# Designing a minibinder for a Marinicella thioredoxin domain-containing protein

Target sequence: MKNLLCLWALIFAVSAPAASQDQSEPDISSPNWSLVDAQNITHQFPQQAIENQQVTVLFFWATWCPYCKQLMPHIQSALYQYQDTLNLKVYALNINEDADPQAYLNSQGYSFKLFPEAEKVAKIYQIHGTPGVLIFNQKGELVFDLRTVQSNHLVNQKASNGAKSVRLAPYWAAEIRKALQDLLTKT

Starting binder: MDEEIKKALFDFFEELDDIKLEIVEIIEENGDGSNDPEVKEMEDKILDALTQIQIEVNKIIKVLEESM

This is the structural model for those sequences.
């Protein structure tokens, strides 16, 4: 009657491993932040994503943003293409909003994780407008920033925002897909 | 089977981008009147309708994901 509890005492502590010395040029780790999602669940980023071996797209958006509206179907398409191979999640960080972002996501069938009132996170990354797109690898390191994509040559400054966004969205999406594809282990 | 159908749907999604770009070029070449609010509204409605088709393609892909 004395051996009943030994198996239950083996709790593998999920402790952070000791940092290894890596002499390669490191990618930039995300600052830590916490935010409540639209289901009132608090998230810790990048720690929870790292623990889940998750690739994360941070998508800064608003329902009134015409460039966002043209880009979002491409982000959803990429989510379907990569969600299984990268454990890909899209965090829709809503900023400067004047309507109902959850209703908009639902009406279009987007499967993004909505974070309303995400301006504090936008400040952390110095995101000043929409769309903003950042991609973090499974180690919580930045691998893509839409701000580095040179795209001004693609648009006629006199064109409508609708026409501009139609030219830009597939170009931006191709760069996003390239970044995601580069994260896959080849073969 | 589902992966081949999804591939075709992803390809169709991308073909819709080519159509949207061609329409933008046609409108711009025919004196789009970038300050004319009626021309801008018509252009936006046409492009939004084509984007809605891309959204519906994604919804079809979702059905395949759920059917296993």
């Amino acid at each position: 009657m004395k051996n009943l509890l030994c198996l239950w005492a083996l709790i593998f502590a999920v402790s952070a491993p000791a940092a290894s010395q890596d002499q390669s040029e490191p990618d930039i780790s995300s600052p830590n932040w916490s935010l409540v999602d639209a289901q009132n669940i608090t998230h810790q980023f990048p720690q929870q994503a790292i623990e889940n071996q998750q690739v994360t797209v941070l998508f800064f958006w608003a329902t009134w943003c015409p460039y966002c509206k043209q880009l979002m179907p491409h982000i959803q398409s990429a989510l379907y293409q990569y969600q299984d191979t990268l454990n890909l999640k899209v965090y829709a960080l809503n900023i400067n909003e004047d309507a109902d972002p959850q209703a908009y996501l639902n009406s279009q069938g987007y499967s993004f994780k909505l974070f309303p009132e995400a301006e504090k996170v936008a400040k952390i990354y110095q995101i000043h407008g929409t769309p903003g797109v950042l991609i973090f690898n499974q180690k919580g390191e930045l691998v893509f920033d839409l701000r580095t994509v040179q795209s001004n040559h693609l648009v006629n400054q006199k064109a409508s925002n609708g026409a501009k966004s139609v030219r830009l969205a597939p170009y931006w999406a191709a760069e996003i897909r390239k970044a995601l594809q580069d994260l896959l282990t080849k073969t | 089977m589902d992966e081949e159908i999804k591939k075709a749907l992803f390809d169709f999604f991308e073909e819709l981008d080519d159509i949207k770009l061609e329409i933008v070029e046609i409108i711009e070449e025919n004196g789009d009147g970038s300050n004319d609010p009626e021309v801008k509204e018509m252009e936006d409605k046409i492009l939004d309708a084509l984007t809605q088709i891309q959204i519906e393609v994604n919804k079809i892909i979702k059905v395949l994901e759920e059917s296993m």

All structures and outcomes here come from computer prediction, and none from experiment.

Candidate 1. Binder K20, in helix 1, hydrogen-bonds to target Q70 and rests against V166. What does K20D do? Result: Predicted binding is far weaker. Aspartate only grazes target H74, the binder shifts, and its F13 leaves target P73 and H74. A short, acidic side chain probably cannot replace lysine's reach and hydrogen-bond donor.

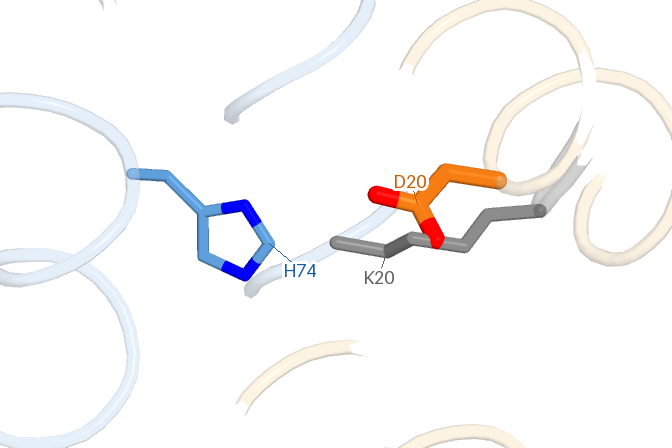
K20D near target H74, with the old binder overlaid on the new pose (old side chain gray, new orange, target residues blue). Throughout, dashed lines are the polar contacts of just the one model drawn; some don't hold up in repeat predictions, and the text doesn't count them.

Candidate 2. What if K20M replaces that lysine while K40V replaces a helix 2 lysine lying against target S160? Result: The design ranks much lower. The binder moves, putting M20 against target H74 and P170, while V40 just brushes R167. Methionine cannot donate lysine's hydrogen bond, a plausible cause, though this pair does not separate the edits.

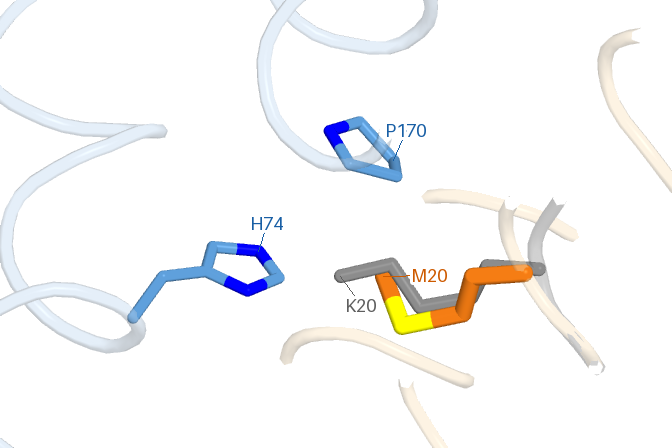
K20M with target H74 and P170, the old binder overlaid on the new pose.

Candidate 3. Can an aromatic ring, through K20Y, take over the lysine's contacts with target Q70 and V166? Result: The predicted effect is strongly negative. Tyrosine meets target P170 instead, and the binder is again displaced. A rigid ring seems a poor substitute for a flexible, amine-tipped chain.

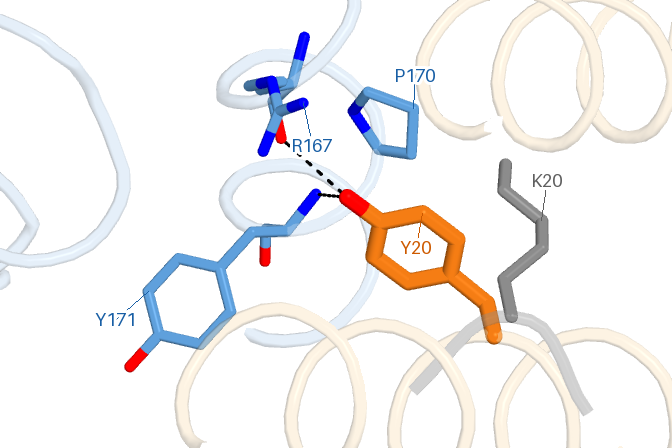
K20Y with target R167, P170 and Y171, the old binder overlaid on the new pose.

Candidate 4. Binder F13, in helix 1, covers target P73, H74 and S77, while E65, in helix 2, touches target Y80 near the like-charged D84. How do F13N and E65S fare together? Result: The modelled interaction gets much weaker. N13 scarcely reaches target S77, and S65 has no stable contact. Lost packing probably outweighs any relief of charge repulsion, but neither edit is isolated.

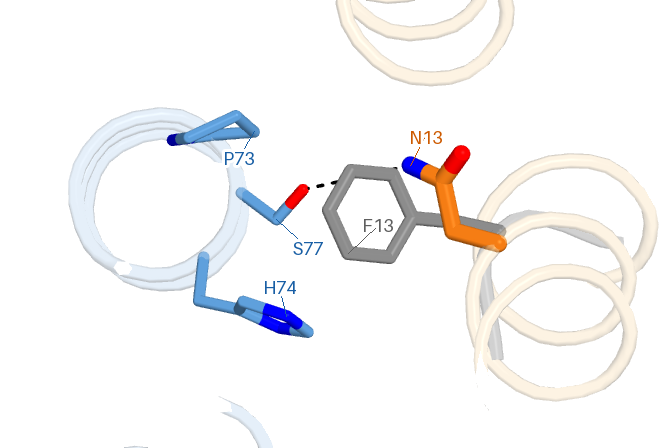
F13N with target P73, H74 and S77.

Candidate 5. Binder V24, in helix 1, nestles against target A163, V166 and R167, and I61, in helix 2, against Y80. What follows from V24S with I61Y? Result: The pair is predicted to diminish binding. Y61 still meets target Y80, but S24 only skims A163, and binder E28 loses its salt bridge to target R167. Serine may be too small and polar for this patch, although the tyrosine could also contribute.

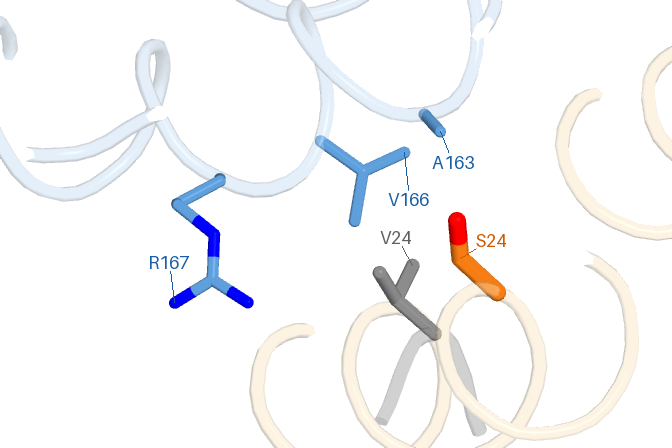
V24S with target A163, V166 and R167.

Candidate 6. What does K40V do alone, replacing the lysine that lies against target S160? Result: Predicted binding is stronger, and this becomes the working design. Valine keeps the S160 contact, and binder loop residue N35 gains a hydrogen bond to the backbone of target K158. A compact, uncharged side chain may let the loops approach each other. The result also points to K20M as the likely liability in candidate 2.

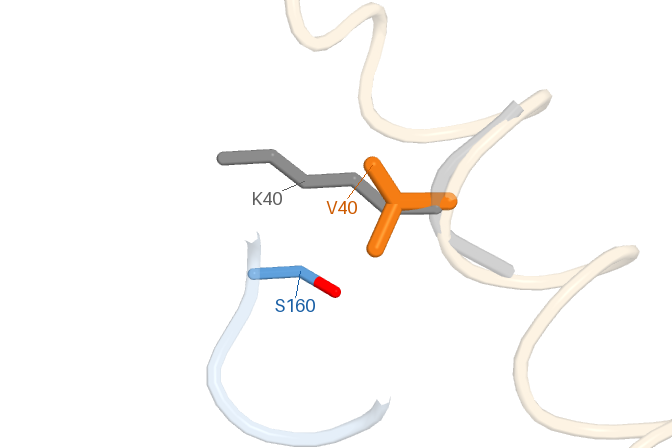
K40V beside target S160.

Candidate 7. In helix 1, binder L16 has no lasting target contact and D17 hydrogen-bonds to target H74. What happens with L16V and D17T? Result: The design ranks higher, and both edits join the working design. V16 stays off the interface, T17 sits against target H74 and P170, and binder E14 gains a salt bridge to target R177. Threonine's methyl group may suit those rings, but the credit belongs to the pair.

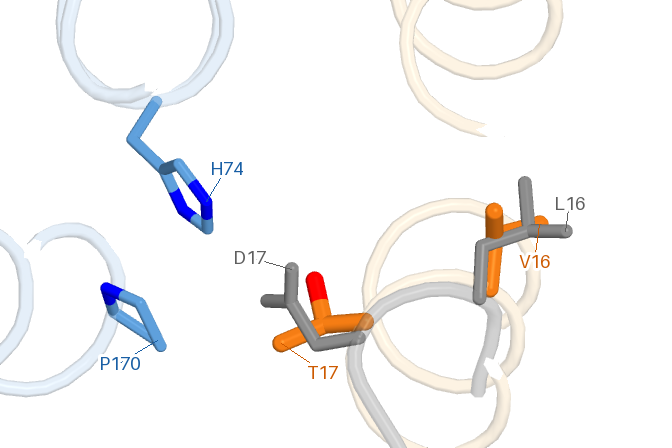
D17T and L16V, shown with target H74 and P170.

Candidate 8. Neither binder E15, in helix 1, nor V57, in helix 2, touches the target consistently. Do E15D and V57I matter? Result: Predicted binding is about the same, so neither is kept. Both new residues also lack steady contacts, which probably explains why these conservative swaps are tolerated.

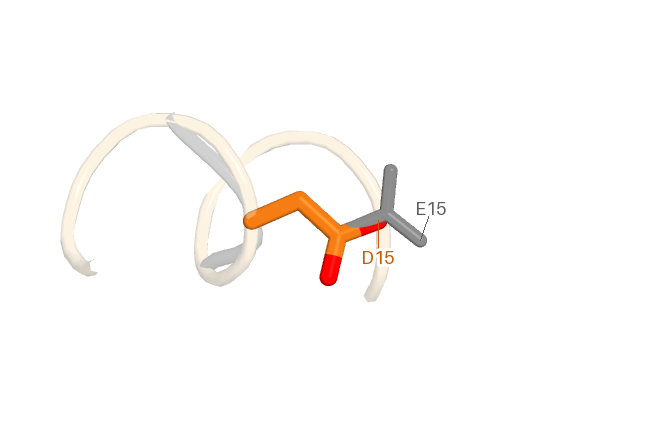
E15D, with no target residue close enough to draw.

Candidate 9. In helix 1, binder E14 forms a salt bridge with target R177, and E25 grazes R167. What comes of shortening both through E14D and E25D? Result: The ranking hardly moves, and the working design stays. D14 loses its bridge while D25 forms one with target R167. The changes may cancel, or these bridges may count for little.

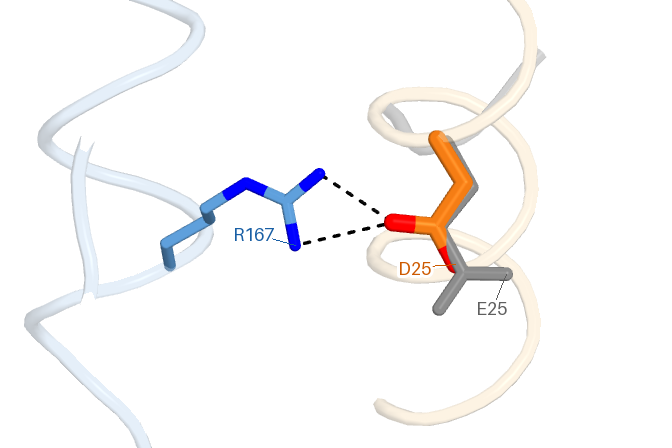
E25D with target R167.

Candidate 10. In helix 2, binder E43 now has no regular target contact, and I61 leans on target Y80. What about E43Q with I61V? Result: The predicted effect is neutral, and neither edit is carried forward. Q43 remains uninvolved, and valine still reaches target Y80, apparently well enough. Binder K20 also trades target Q70 and V166 for a hydrogen bond to H74 and contact with P170, so its partners can vary.

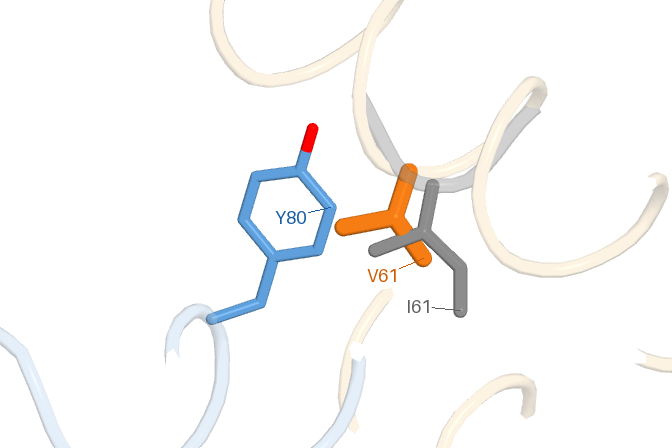
I61V against target Y80.

Candidate 11. Binder L64, late in helix 2, makes no persistent target contact. How does L64V compare? Result: The modelled interaction is essentially unchanged, and leucine stays. Valine is likewise clear of the target, so its smaller size probably matters little.

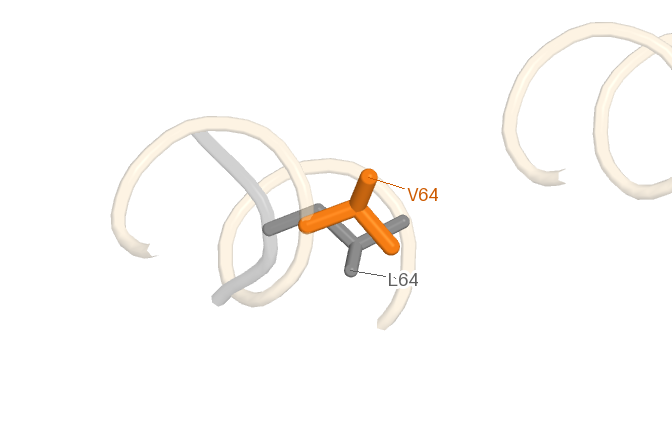
L64V, with no target residue within drawing range.

Candidate 12. In the working design, binder K20 engages target Q70 and V166, and I61 touches Y80. What is the effect of K20M plus I61V? Result: Predicted binding is much weaker. V61 keeps target Y80, but M20 finds no steady partner, and the binder shifts, pulling its V24 off target A163. Since I61V was tolerated in candidate 10, losing the lysine is the likelier cause.

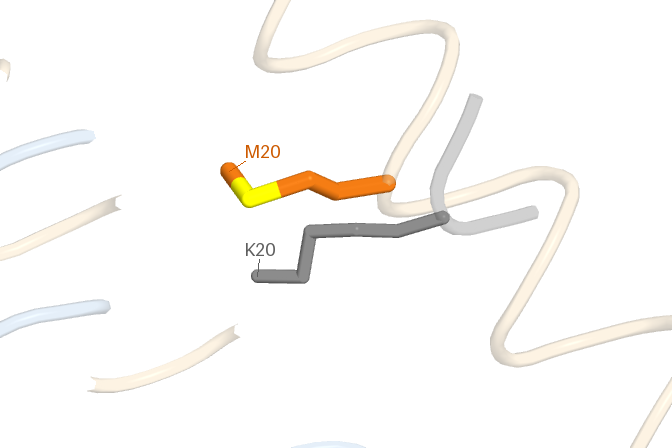
K20M with the old binder overlaid on the new pose and no target residue near enough to draw.

Candidate 13. And K20M alone, changing only the lysine that meets target Q70 and V166? Result: It ranks lower, though the drop is smaller than with I61V included. M20 settles against target P170, and the binder shifts, with its L21 leaving target R167. Methionine has similar length but no charged amine, suggesting that the amine helps hold helix 1 in place.

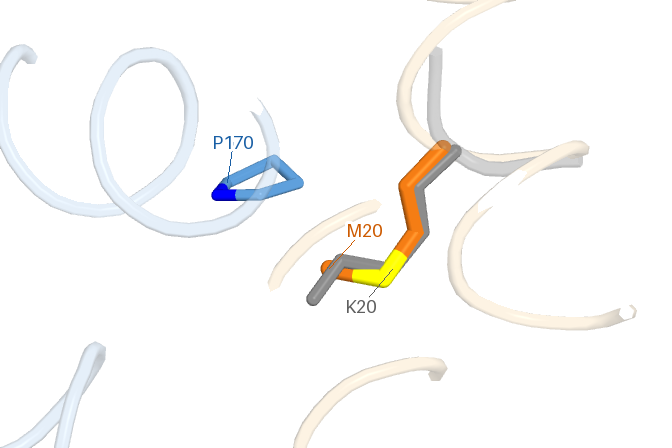
K20M beside target P170, the old binder overlaid on the new pose.

Candidate 14. Binder E28, late in helix 1, forms a salt bridge with target R167. What does E28D, with the same charge on a shorter chain, do? Result: It is predicted to diminish binding sharply. The bridge survives, but binder K20, V24 and N35 lose their links to target Q70, A163 and K158, respectively. Keeping the bridge with a shorter side chain may strain the surrounding fit.

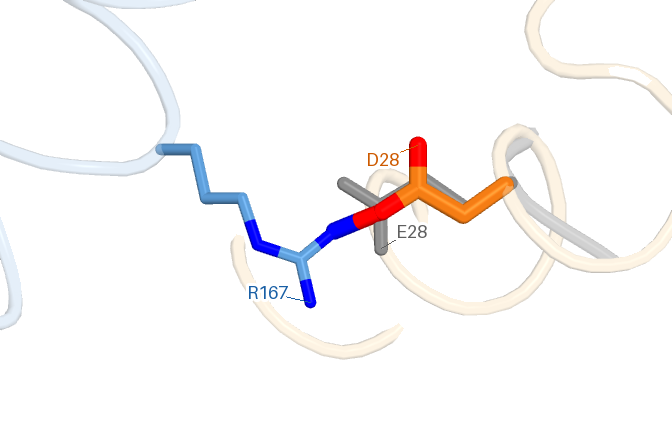
E28D with target R167.

Candidate 15. F13Y adds a hydroxyl to the binder ring covering target P73, H74 and S77. How does it fare? Result: The modelled interaction gets weaker. Tyrosine retains that packing and adds hydrogen bonds to the backbone of target P73 and H74 and to the H74 side chain. These contacts do not explain the decline, though stripping water from the hydroxyl may cost more than the bonds return.

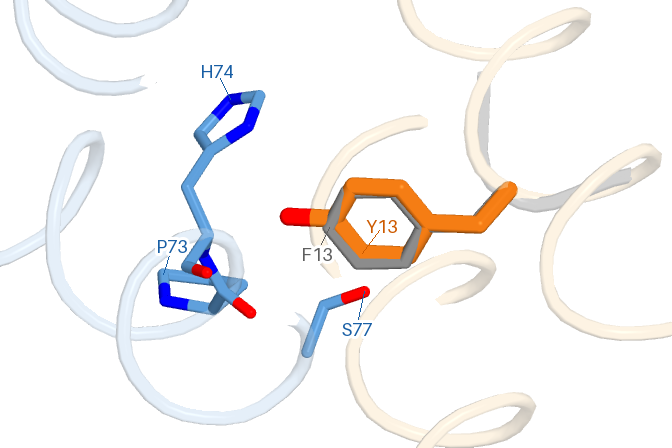
F13Y with target P73, H74 and S77.

The best design overall is candidate 7, which carries L16V, D17T and K40V and ranks above the starting binder.

Final sequence: MDEEIKKALFDFFEEVTDIKLEIVEIIEENGDGSNDPEVVEMEDKILDALTQIQIEVNKIIKVLEESM

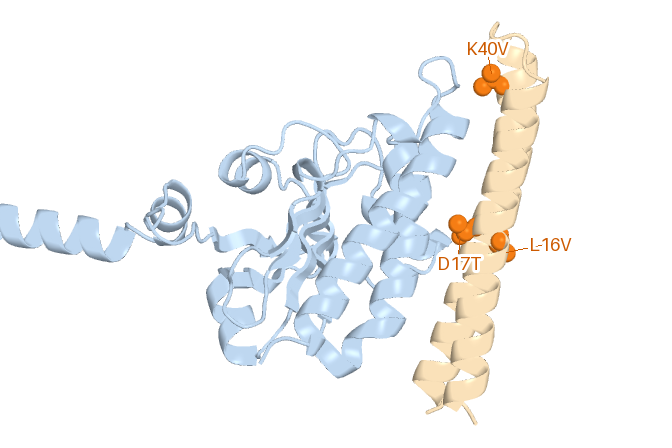
The final complex, with the target pale blue, the binder pale orange and side chains that differ from the start as orange spheres.

What does this target want from a binder? On helix 1, the predictions favor phenylalanine at 13 over target P73, H74 and S77, lysine at 20 near Q70 and V166, and glutamate at 28 reaching R167. Evidence from paired edits also supports valine at 24 against target A163, V166 and R167, and threonine at 17 together with valine at 16. On helix 2, they favor valine over lysine at 40, beside target S160, and appear to accept isoleucine or valine at 61 against Y80. Binder F10, L21, L47, T51, I55, N58, K59 and K62 also line the modelled interface but were never varied.

The predictions argue against aspartate, methionine or tyrosine at binder position 20, aspartate at 28 and tyrosine at 13, and less certainly against small polar residues at 13 or 24. Conservative swaps away from the interface change little, and neither a retained salt bridge nor an added hydrogen bond guarantees stronger predicted binding.